Designing a minibinder against an Actinomycetes transcriptional regulator

The starting design is a 76-residue minibinder that lays two helices against its target, a transcriptional regulator from Actinomycetes, or possibly one domain of it.

Starting design: PPSEEERRRFMTLYARVKARWYFKNPPGLSSEEDRRILERIMEHAIQDYKRFFPGFDLEEDLRFLRRVVKSLLRQR

Target: MQHADTPWRVLVVDDEPDLVEVICGALRYEGWQARGVTGGLDAVTVAADWHPHAIVLDVMLPDFDGLEVLRRVHTADPEVRVLFLTARDAVEDRIAGISAGGDDYVTKPFSLEEVVVRLRGLLRRTAPPARPPPAP

The predicted pose of the binder on its target:
């Protein structure tokens, strides 16, 4: 099977360390690279340094709104896709407007399989089409 | 492939995460509500375990998870 060995890089952002670890574990079993942080400032910093292909992002973070994380990350890299982790209520309405832009969400409680399936869909859509490099 | 210790560690963290989701708001105080919570957690676990631990004996691992979840529910 020919393909570039390009493990996807996924950043996981949630203020519960056990959840971060469980999600990262599931992503690593999928064969992807995963890093986890528990705060919004750390998320912006790691995204700028590590350049993840996707971010799993809790809307409710201790330092600031997860939508602010999205804004800051997208300013630096508008192609990063985000899977939001959210409670079911009014926050979903705000995220639904953003999902029209190509991001997705999952509501707690969720299965880890659901997270992986949605991420695979987002990452498939972010895979660049064949793009020839510029001539030297 | 993951060792039994790695699977048990994952299941312990999994159980803590799932139990915390239901403990964040006071749950119903009946044993029927506790049973519903347990069964919802086990439904998700069956989906996740089939995906992440194919070829392992699900029955023993799911019994372990059920015991951990029950213990966490009694402590709330």

Binder helix 1 runs along the target's acidic E16, D18 and E21 and hydrophobic L19 and V22, and also reaches the target loop from K108 to S111. Helix 2 meets that loop too, along with the target's A26, Y29, E30, L112, E113 and V116. All structures and outcomes here are computed predictions; no binding was measured. Each design is made from the current lead, the best so far, and compared with it.

Problem: How does the starting design fare with R16I+Q47S, one change in each helix?

Solution: It ranks lower and has no reliable predicted placement. Binder R16 forms a salt bridge with target D18 that isoleucine cannot make, while Q47 only grazes target S111 and E113. The lost bridge is the likelier cause, but the changes are not separated.

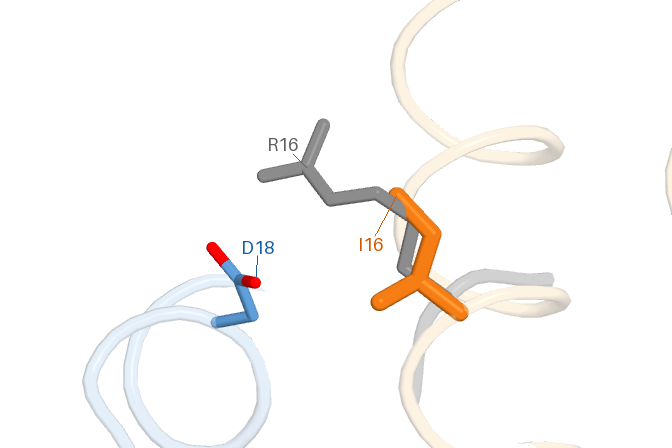
R16I beside target D18, with the old side chain gray, the new one orange and target residues blue. These views use one predicted model apiece and draw its polar contacts as dashes; a bond that most other predictions lack is treated as absent in the text.

Problem: What does D48W, in helix 2, do?

Solution: The design ranks far lower. Binder D48 rests against target S111 and L112 and hydrogen bonds to the backbone of L112 and E113. Tryptophan cannot accept those bonds and is much bulkier, which may explain why the binder's position becomes uncertain.

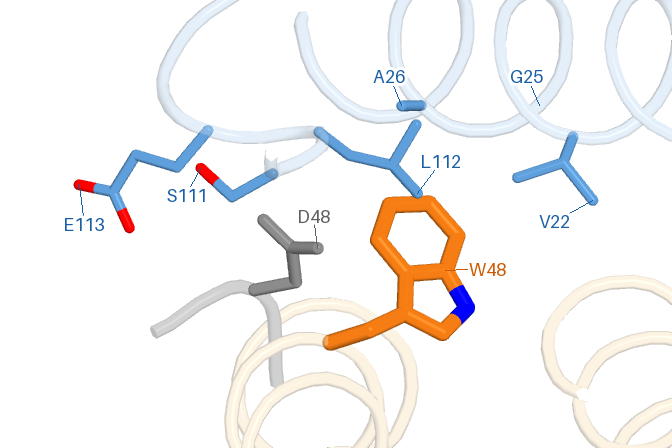
D48W with target V22, A26, S111, L112 and E113.

Problem: What follows from W21S, a small polar side chain in helix 1?

Solution: This design ranks lower, and the prediction settles on no clear complex. Binder W21 spreads its rings over target L19, K108, P109 and F110. Serine presumably leaves most of that surface uncovered.

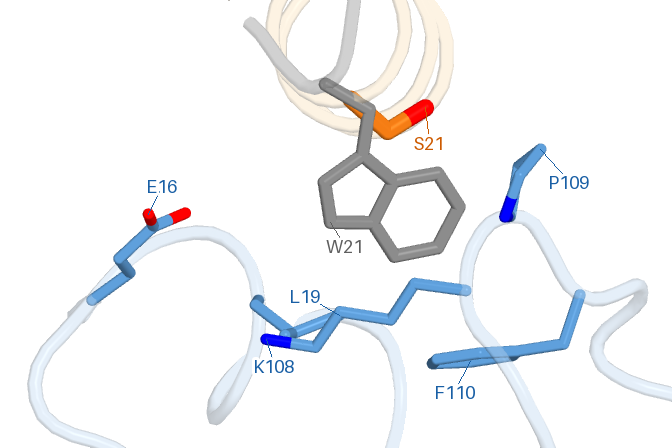
W21S with target L19, K108, P109 and F110.

Problem: Does R20K, exchanging positive side chains in helix 1, matter?

Solution: The rank is about the same, so the change is not kept. Binder R20 pairs with target D18, whereas the lysine lies against target E16 and pairs with it instead. One salt bridge appears to stand in for the other.

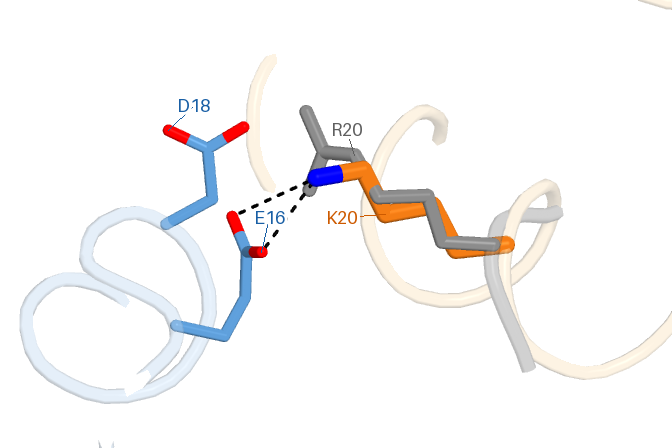
R20K with target E16 and D18.

Problem: How does V17N, in helix 1, compare?

Solution: It ranks far lower, with no dependable fit to the target. Binder V17 nestles against target D18 and L19. Asparagine is not much larger, but burying its polar amide without hydrogen bond partners would probably be costly.

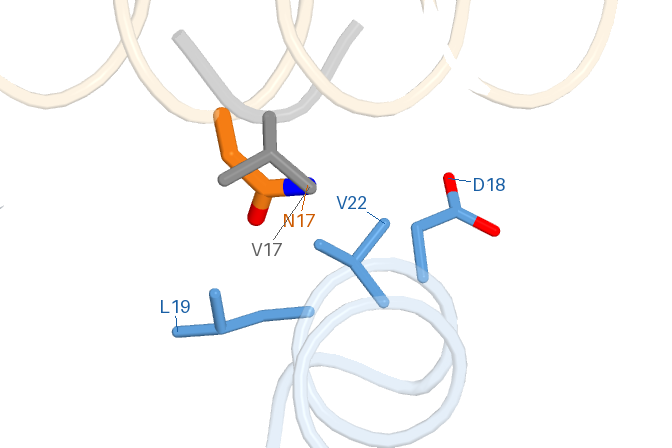
V17N with target D18, L19 and V22.

Problem: What happens when Q47E adds a negative charge to helix 2?

Solution: The rank hardly moves, and the starting design remains the current lead. Binder Q47 sits at the rim by target S111 and E113. Glutamate brings a like charge near E113, while binder F10 gains a contact with target G25. Water at the rim may soften the repulsion.

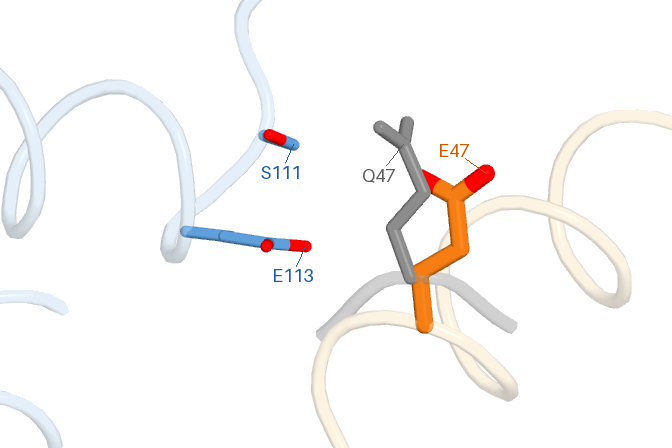
Q47E with target S111 and E113.

Problem: Where does W21L, which keeps this helix 1 position hydrophobic, rank?

Solution: Far lower. Without the tryptophan spanning target L19 and K108 to F110, the binder cannot be placed with confidence. Since serine also falls short, the site seems to need a broad ring surface, beyond simple hydrophobicity.

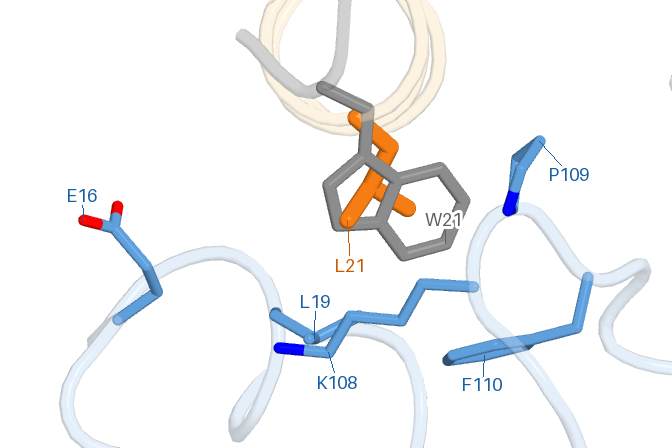
W21L with target L19, K108, P109 and F110.

Problem: What is the effect of N25G, in the loop after helix 1?

Solution: The design ranks higher and becomes the current lead, so G25 carries forward. Neither asparagine nor glycine keeps in touch with the target, so contacts do not explain the gain. Glycine allows unusual backbone angles and may ease the turn.

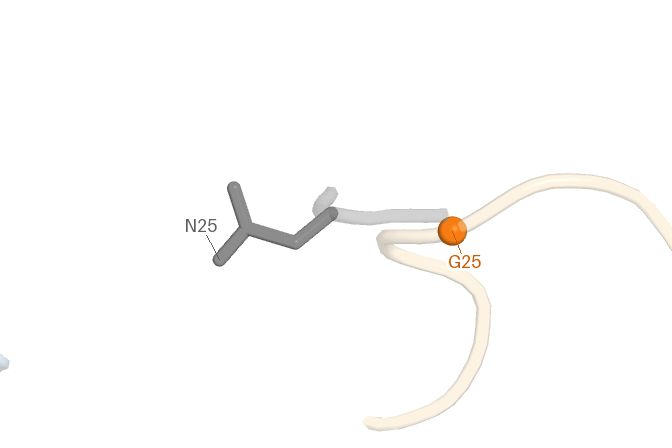
N25G, with no target residue close enough to draw.

Problem: How does the current lead respond to W21I+F52E, one change in each helix?

Solution: It ranks far lower, and its docking becomes uncertain. Binder W21 covers target L19 and the neighboring loop, while F52 sits among target A26, Y29, L112, E113 and V116. Glutamate seems ill suited to that largely hydrophobic patch, but earlier designs suggest that losing W21 could be enough.

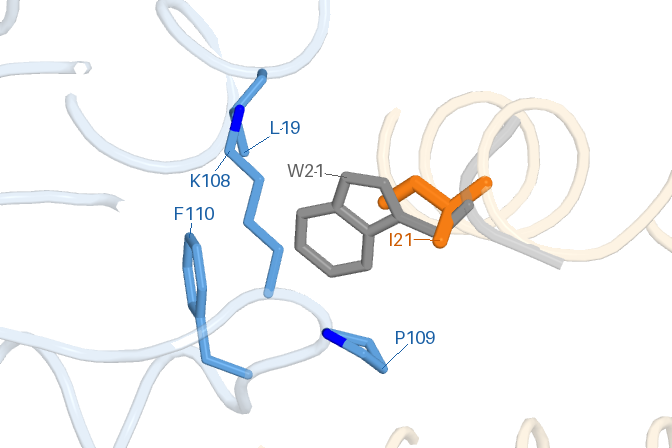
W21I, laid onto the earlier design's pose, with target L19, K108, P109 and F110.

Problem: What comes of H44L+D48W, both in helix 2?

Solution: The pair ranks far lower, with no convincing arrangement on the target. In the current lead, binder H44 touches target F110, and D48 holds the backbone of target L112 and E113. D48W was already damaging alone, so little can be inferred about H44L.

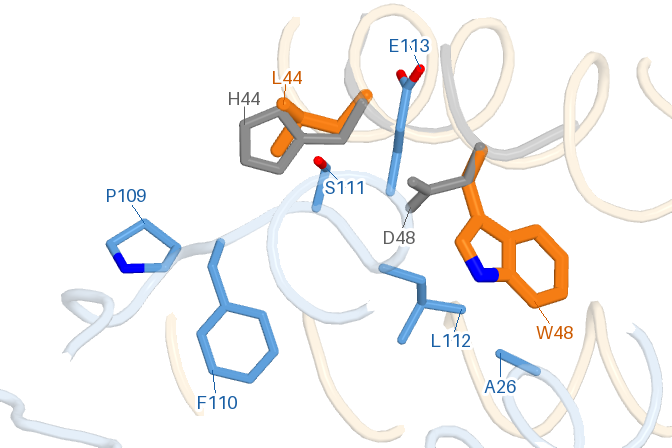
H44L+D48W, laid onto the earlier design's pose, with target A26 and P109 to E113.

Problem: Does Q47A, shortening a side chain in helix 2, make a difference?

Solution: The design ranks about level, and Q47 stays. In the current lead this glutamine hydrogen bonds to target E113, which alanine only brushes. With glutamate also tolerated, the bond appears to contribute little.

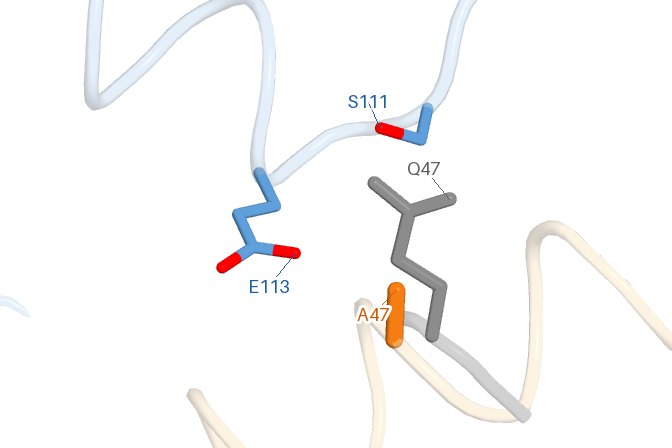
Q47A with target S111 and E113.

Problem: How does L13K, adding a positive charge to helix 1, turn out?

Solution: It ranks lower. Binder L13 leans on target E21; lysine touches both D18 and E21 and forms a salt bridge with the latter. However, binder R9 loses its own bridge to E21, and binder P2 leaves target Y29. The new pairing may simply displace an existing one.

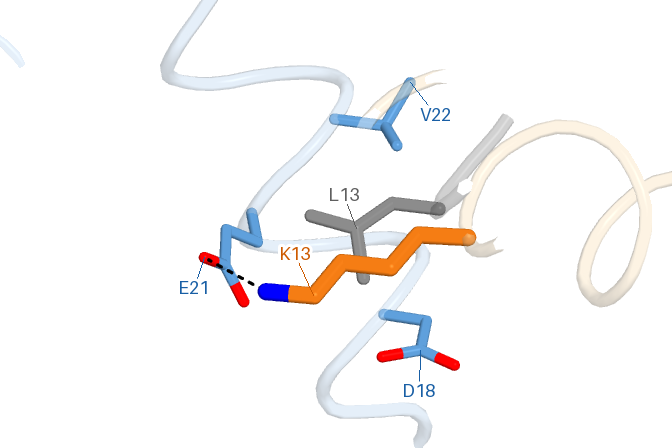
L13K with target D18, E21 and V22.

Problem: What does R20K do now that the binder carries G25?

Solution: Again the rank is essentially unchanged, and R20 stays. Here arginine and lysine both form a salt bridge with target E16, suggesting that either positive group serves.

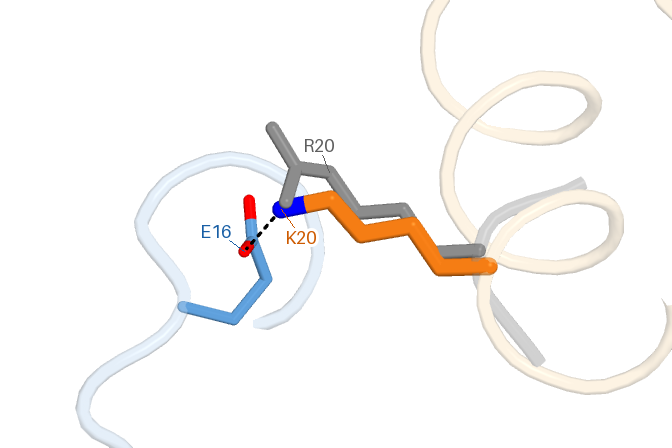
R20K with target E16.

Problem: How does D48L, a nonpolar side chain of similar shape in helix 2, fare?

Solution: The design ranks far lower and lacks a well-defined binding position. Leucine cannot reproduce the aspartate's hydrogen bonds to the backbone of target L112 and E113. Taken with D48W, this points to the lost bonds more than to excess bulk.

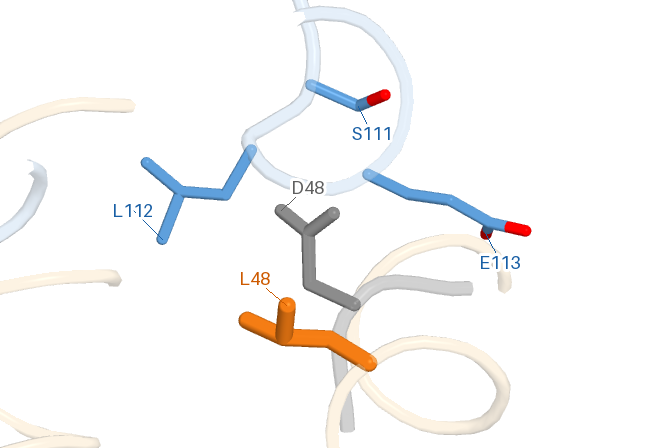
D48L with target S111, L112 and E113.

Problem: What results from Y14N+D34N, in helix 1 and helix 2 respectively?

Solution: This design ranks higher, and both changes join G25 in the current lead. Binder Y14 presses on target L112, while N14 only skims V22 and L112. Binder position 34 has no lasting target contact before or after. Elsewhere, binder P2 loses its contact with target Y29, and binder K18 its hydrogen bond to the backbone of target F110. These losses do not explain the gain, and neither change can be credited alone.

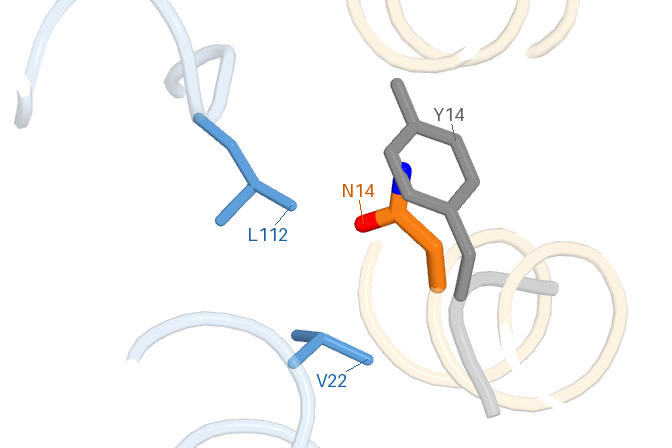
Y14N with target V22 and L112.

Problem: What happens when R20E reverses a charge in helix 1?

Solution: The result ranks far lower. In the current lead, binder R20 forms salt bridges with target E16 and D18. Glutamate gives these up and sets a negative charge near E16. Since lysine is tolerated, the sign of the charge is probably what matters.

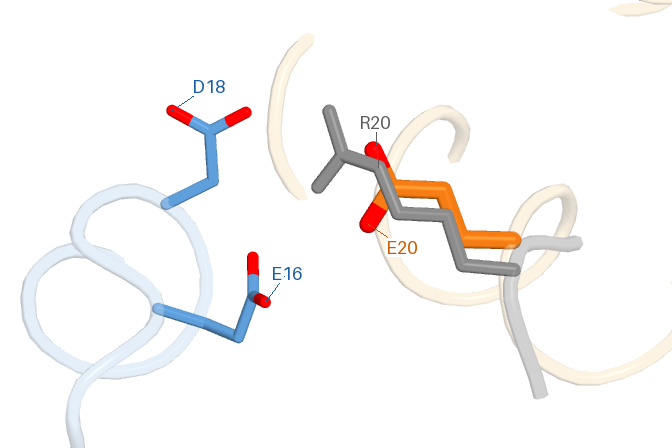
R20E with target E16 and D18.

Problem: Where does Y22F, removing a hydroxyl group from helix 1, rank?

Solution: Higher, which makes it the current lead. Both rings lie against target P109, and binder R16 now also packs against target D18. A less polar ring may suit the proline's surface, although the contact at this position shows no clear difference.

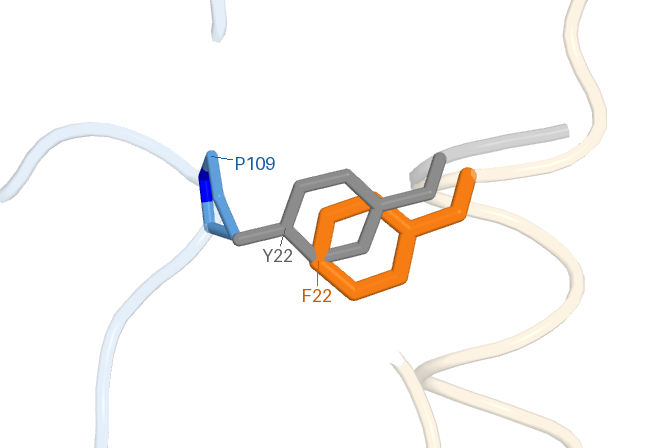
Y22F with target P109.

Problem: How does R8H, early in helix 1, compare?

Solution: It ranks about the same and is not carried forward. Neither side chain engages the target steadily. Binder R16 loses its packing against target D18 at no evident cost, so that contact is unlikely to explain the previous gain alone.

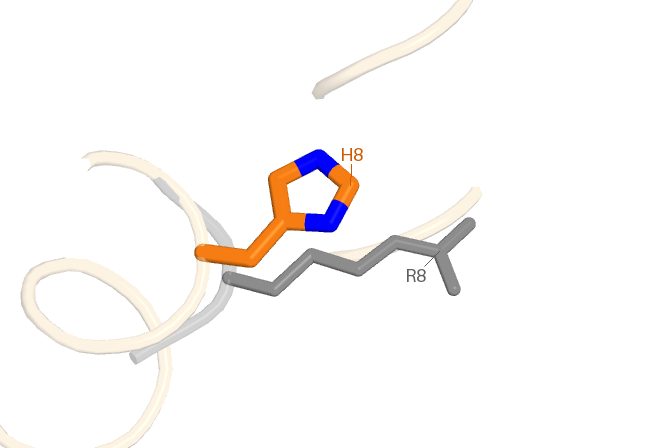
R8H, with no target residue close enough to draw.

The best design overall carries Y14N+Y22F+N25G+D34N. It ranks far higher than the start, and its interface is predicted with confidence.

Final design: PPSEEERRRFMTLNARVKARWFFKGPPGLSSEENRRILERIMEHAIQDYKRFFPGFDLEEDLRFLRRVVKSLLRQR

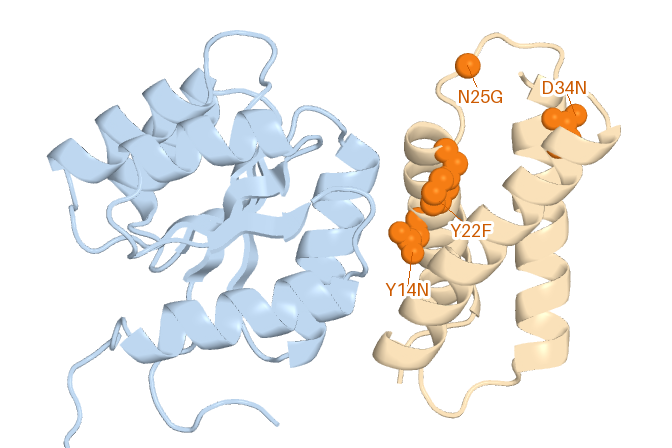
The final complex, with the target pale blue, the binder pale orange and side chains that differ from the start as orange spheres.

The predictions favor a binder with a broad aromatic side chain at position 21, where tryptophan covers target L19 and K108 to F110, and a compact hydrophobic one at 17, against target D18 and L19. At 48 they favor aspartate, which accepts a hydrogen bond from the backbone of target L112. Binder F52 fills the patch around target A26, Y29, L112 and V116, and F10 meets V22 and L112, though neither is tested alone. Phenylalanine is preferred to tyrosine at 22, beside target P109.

Around this core, the predictions favor positive side chains facing the target's acids, most clearly arginine or lysine at binder position 20, near E16 and D18. In the modelled complex, binder R9 also pairs with target E21, R16 with D18, and R51 with E30 and E113. Binder positions 8 and 47 tolerate the single changes tried, and glycine at 25 helps without steady target contact. The predictions argue against shrinking W21, making V17 polar, replacing D48 with a hydrophobic residue, putting lysine at 13 or placing a negative charge at 20.